Engineer: The binder, a nanobody, covers a patch of helices, loops and a short strand on the twitching motility protein PilT, where arginines surround hydrophobic side chains.

The target sequence is MITATFRFYEELNDFLARPQRRRAFSCACPPGATAKHMIEALGVPHTEVELILVNGESVSFNRPLANGDRVAVYPKFEALDIQPLLRVRERPLRVMRFIADAHLGGLAPLLRLAGFDTLYDNHYPDADIEALAVAQQRIVLTRDRELLKRRSITHGCYIRALRPREQLREVFERLDLAGSAQPFRLCLMCNAPLRRIAKEEVGTRAPDGVLQRHNLFVTCDVCQRVFWEGSHWRRMRALMDSMAAAPDQSG

The starting binder is EVQLQASGGGLVQAGGSLRLSCAASGRTIDDYDAAWFRQAPGKEREFVTAISPDGSSTSYTDSVKGRFTISRDNAKNTVYLEMNSLKPEDTAVYYCATAISLDDDVDEDEEYYWYWGQGTQVTVSS

How should I read the comparisons?

Analyst: All structures and binding changes here are computed, not measured. Numbering runs sequentially along each chain, without an antibody scheme. Each design is compared with the parent sequence, the best so far.

Engineer: Take I100M and W114Y in CDR3. Ile100 rests on the target's Leu110, and Trp114 on its Phe227, Trp228 and Trp233.

Analyst: This design scores far above the start and becomes the parent sequence. Met100 also reaches target Gly106 and Pro109. Tyr114 trades target Trp233 for His232 and hydrogen-bonds to the Trp228 backbone. Combining ring packing with a polar bond may help, though neither substitution is isolated.

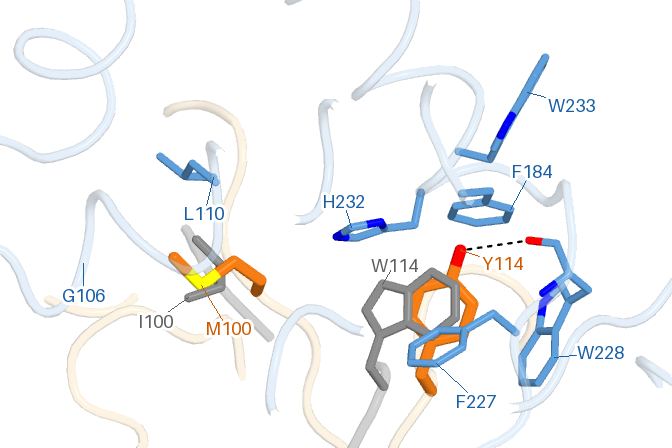
W114Y and I100M near target Leu110, Phe227, Trp228 and His232, with old side chains gray, new ones orange and target residues blue. The close-ups each come from a single predicted structure, whose polar contacts are dashed; only those that persist from model to model count as bonds in the text.

Engineer: What about M100I, E111D and Y112W in CDR3? Met100 touches target Gly106, Pro109 and Leu110, Glu111 pairs with target Arg213 and Arg234, and Tyr112 lies against target Ser231, His232 and Arg235.

Analyst: Together they are predicted to be strongly deleterious. Ile100 loses target Gly106, Asp111 loses Arg234, and Trp112 keeps tyrosine's partners. Binder residues 105 to 107 lose contacts with target Arg235, so the bulkier ring may disturb the loop.

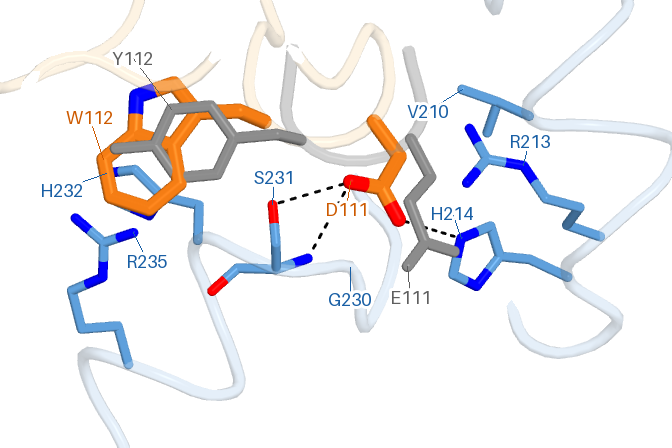
E111D and Y112W near target Arg213, His214, His232 and Arg235.

Engineer: And Y32I in CDR1 with D104Y in CDR3? Tyr32 grazes target Leu188 and Met189, while Asp104 forms salt bridges with target Arg163 and Arg165.

Analyst: The pair scores below the parent sequence. Ile32 has no stable contact, and Tyr104 lies against target Arg163 and Pro164. Removing an acid between arginines probably costs something, even though binder Asp54 picks up target Arg163.

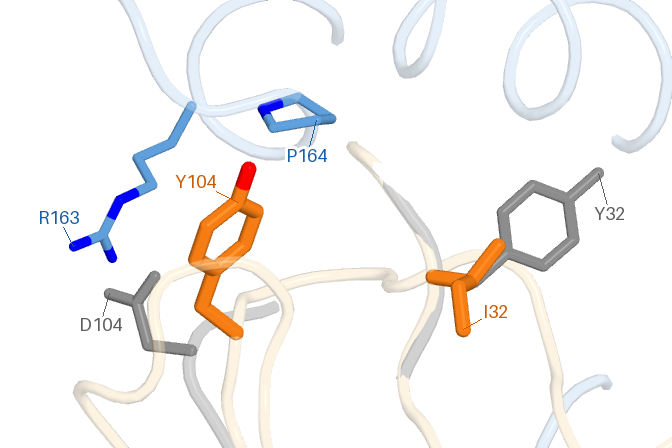
D104Y and Y32I near target Arg163 and Pro164, with the old binder overlaid on the new pose.

Engineer: Consider D31E in CDR1 and D103A in CDR3. Asp31 touches target Gly106, and Asp103 pairs with target Arg235.

Analyst: The predicted effect is heavily deleterious. Glu31 moves to target Pro164, and Ala103 only brushes target Arg165 and Arg235. Binder Asp105 gains a salt bridge to that Arg235, so lost charge pairing may not be the whole explanation.

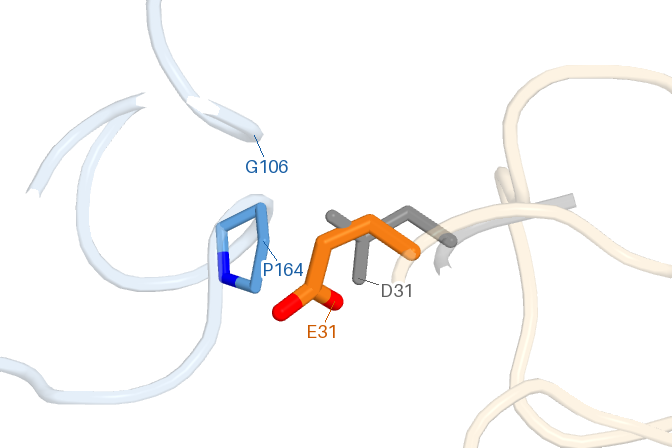
D31E near target Gly106 and Pro164.

Engineer: How do R27Y in CDR1 and Y112L fare? Arg27 touches target Met189 and sits near the like-charged target Arg112. Tyr112 contacts target Ser231, His232 and Arg235.

Analyst: They score far below the parent sequence. Tyr27 makes no lasting contact, Leu112 misses target Arg235, and binder Met100 loses its backbone bond to target His232. Tyrosine's flat ring may support this region better than leucine.

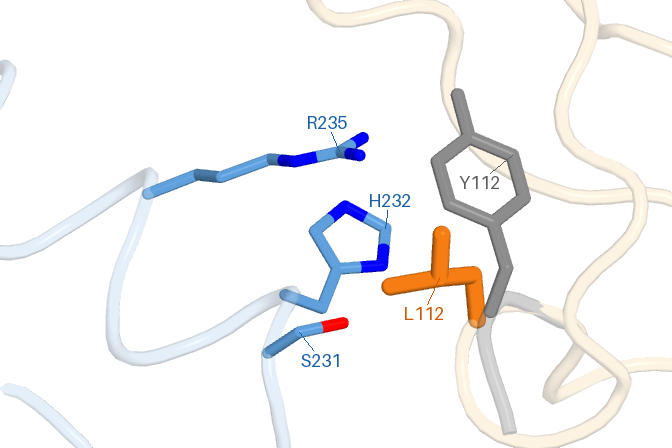
Y112L near target Ser231, His232 and Arg235, with the old binder overlaid on the new pose.

Engineer: Now Y32W with E111D. Tyr32 skims target Leu188 and Met189, and Glu111 bridges target Arg213 and Arg234.

Analyst: This combination is predicted to be beneficial and is carried forward. Trp32 settles onto both hydrophobic residues, plausibly because its larger ring closes the gap. Asp111 gives up target Arg234 but retains Arg213 and hydrogen bonds to His214, Trp228 and Ser231, so the shorter acid seems tolerated.

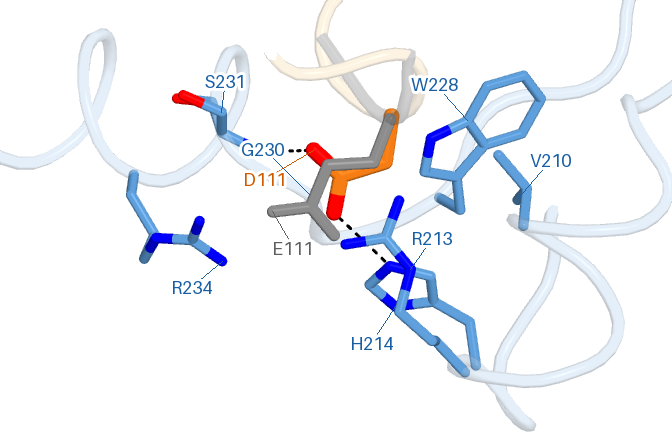
E111D near target Arg213, His214, Ser231 and Arg234.

Engineer: What of D103S, Y113W and Y115F in CDR3? Asp103 pairs with target Arg235, Tyr113 grazes target Trp228, and Tyr115 leans on target Arg225.

Analyst: The prediction is about neutral, so the parent sequence stays. Ser103 hydrogen-bonds to target Arg235, Trp113 remains peripheral, and Phe115 adds target Leu188 and Met189. Extra packing may offset the lost salt bridge.

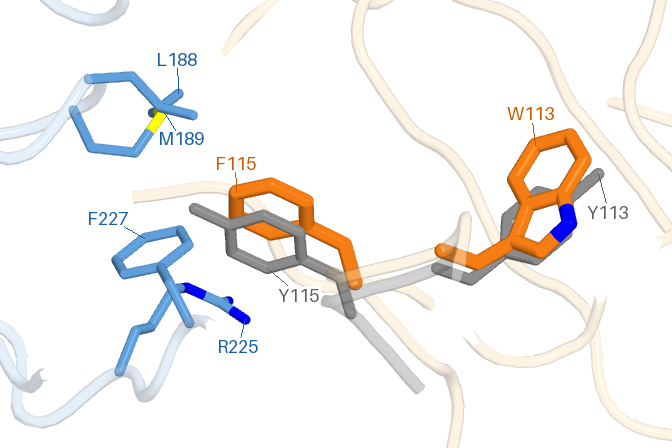
Y115F and Y113W near target Leu188, Met189, Arg225 and Phe227.

Engineer: Suppose we take Y114D and Y115W. Tyr114 nestles among target Phe184, Phe227, Trp228 and His232, and Tyr115 rests on target Arg225.

Analyst: That design scores far below the parent sequence. Asp114 hydrogen-bonds to target Arg225 and His232 but loses the ring packing, while Trp115 adds target Met189. A small charged group probably suits this aromatic pocket poorly.

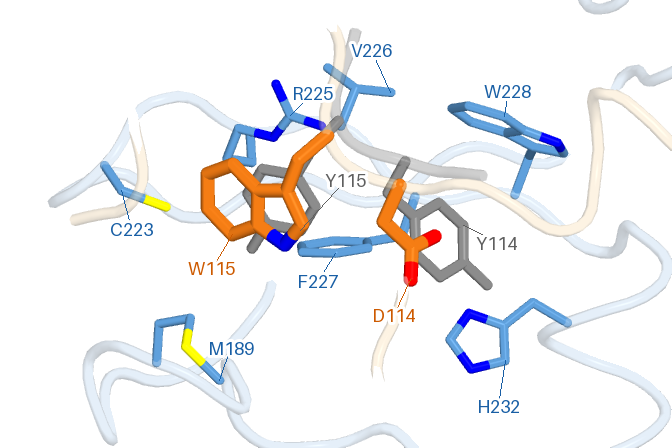
Y114D and Y115W near target Met189, Arg225, Phe227, Trp228 and His232.

Engineer: And R27T and A34M in CDR1, with M100I? Arg27 touches target Met189 and bonds to the target's Gly105 backbone. Ala34 has no stable contact, and Met100 covers target Gly106, Pro109 and Leu110.

Analyst: These score above the parent sequence, and all are kept. Thr27 only brushes target Met189, Met34 stays off the interface, and Ile100 exchanges target Gly106 for Leu188. That hydrophobic contact may help, but M100I also appeared in a much poorer design, so the contacts don't settle the cause.

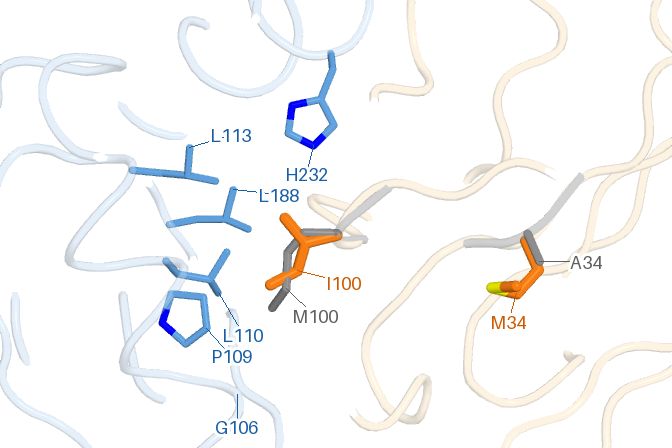
M100I and A34M, with target Pro109, Leu110, Leu188 and His232.

Engineer: How about I100V, D105V and Y114L in CDR3? Ile100 touches target Pro109, Leu110 and Leu188, Asp105 bonds through its backbone to target Arg235, and Tyr114 occupies the aromatic pocket.

Analyst: A strongly deleterious effect is predicted. Val100 loses target Leu188, Val105 keeps the backbone bond, and Leu114 touches only target Leu188 and His232. The smaller side chains at 100 and 114 likely leave space unfilled.

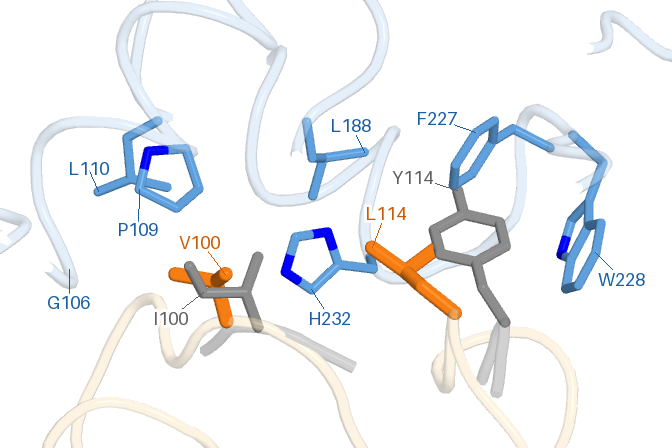
I100V and Y114L near target Leu110, Leu188, Phe227 and His232.

Engineer: Take W32Y and D105S. Trp32 lies on target Leu188 and Met189, and Asp105 has that backbone bond to target Arg235.

Analyst: The result scores below the parent sequence. Ser105 still hydrogen-bonds to target Arg235, but Tyr32 merely grazes target Pro109 and Met189. This supports the idea that the patch needs tryptophan's reach.

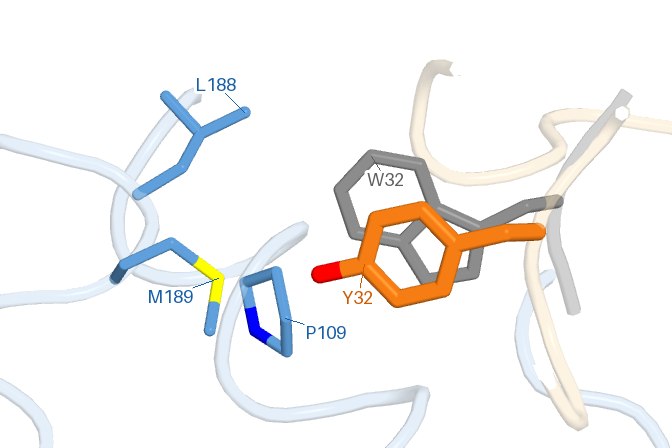
W32Y near target Pro109, Leu188 and Met189.

Engineer: What happens with Y114I and Y115F? Tyr114 sits in the pocket, bonded to the target's Trp228 backbone, and Tyr115 contacts target Arg225.

Analyst: They are predicted to be highly deleterious. Ile114 retains only target Phe227, while Phe115 adds target Met189. Since Y115F was part of a neutral design, losing the ring at 114 is the likelier cause.

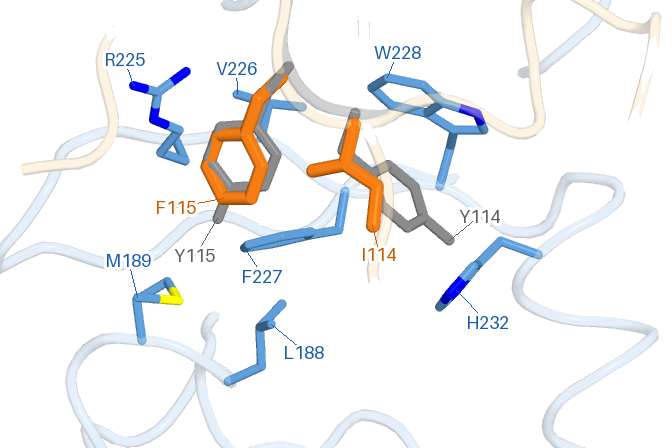
Y114I and Y115F near target Met189, Arg225, Phe227 and Trp228.

Engineer: Consider D109Y and D111T in CDR3. Both aspartates pair with target Arg213, and Asp111 also bonds to target His214, Trp228 and Ser231.

Analyst: Here the design scores far below the parent sequence. Tyr109 lies on target Pro207, Val210 and Trp228, and Thr111 shifts toward target Arg225 and Val226. The new contacts apparently cannot replace the salt bridges to target Arg213.

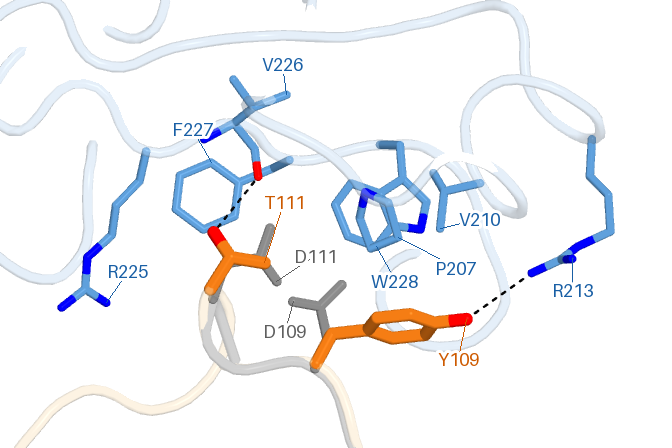
D111T and D109Y near target Pro207, Arg213, Val226 and Trp228, with the old binder overlaid on the new pose.

Engineer: And E110K with Y112S in CDR3? Glu110 skims target Pro207, Gly209 and Val210, while Tyr112 rests on target Ser231, His232 and Arg235.

Analyst: The pair is predicted to be severely deleterious. Lys110 brings positive charge near target Arg213, and Ser112 hydrogen-bonds to target Ser231 and His232 but loses Arg235. Repulsion and lost packing could both contribute.

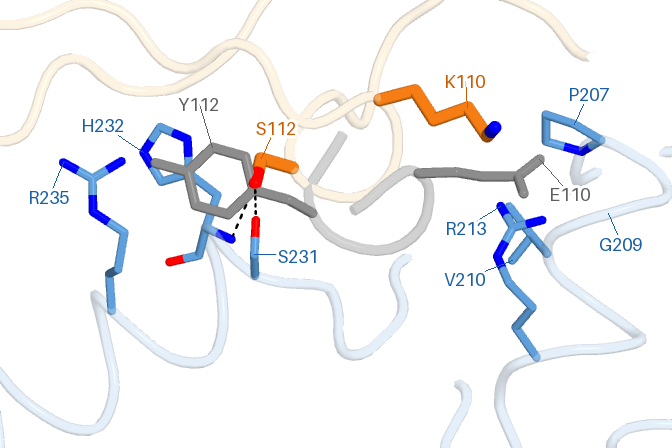
Y112S and E110K near target Arg213, Ser231, His232 and Arg235.

Engineer: Which design is best overall?

Analyst: The one carrying R27T, Y32W, A34M, E111D and W114Y, with Ile100 restored. It scores far above the start, and its interface is confidently predicted.

Its sequence is EVQLQASGGGLVQAGGSLRLSCAASGTTIDDWDMAWFRQAPGKEREFVTAISPDGSSTSYTDSVKGRFTISRDNAKNTVYLEMNSLKPEDTAVYYCATAISLDDDVDEDEDYYYYWGQGTQVTVSS

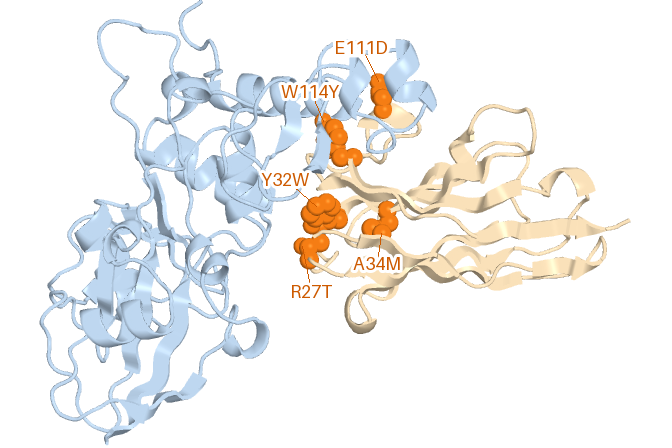
The whole final complex, with the target pale blue, the binder pale orange and side chains that differ from the start as orange spheres.

Engineer: So what does this target want from a binder?

Analyst: The predictions favor a hydrophobic center with an acidic rim, supplied mostly by CDR3. They favor tyrosine at binder position 114 in the aromatic pocket, tyrosine at 112 against target His232 and Arg235, isoleucine or methionine at 100 on target Leu110, and tryptophan at 32 over target Leu188 and Met189. Acids at 103, 104, 109 and 111 complement target Arg235, Arg163, Arg165 and Arg213, though serine may serve at 103. Because substitutions came in groups, single-position preferences remain inferences. The predictions argue against non-aromatic residues at 114, replacing Tyr112, and removing acids or adding positive charge near target Arg213.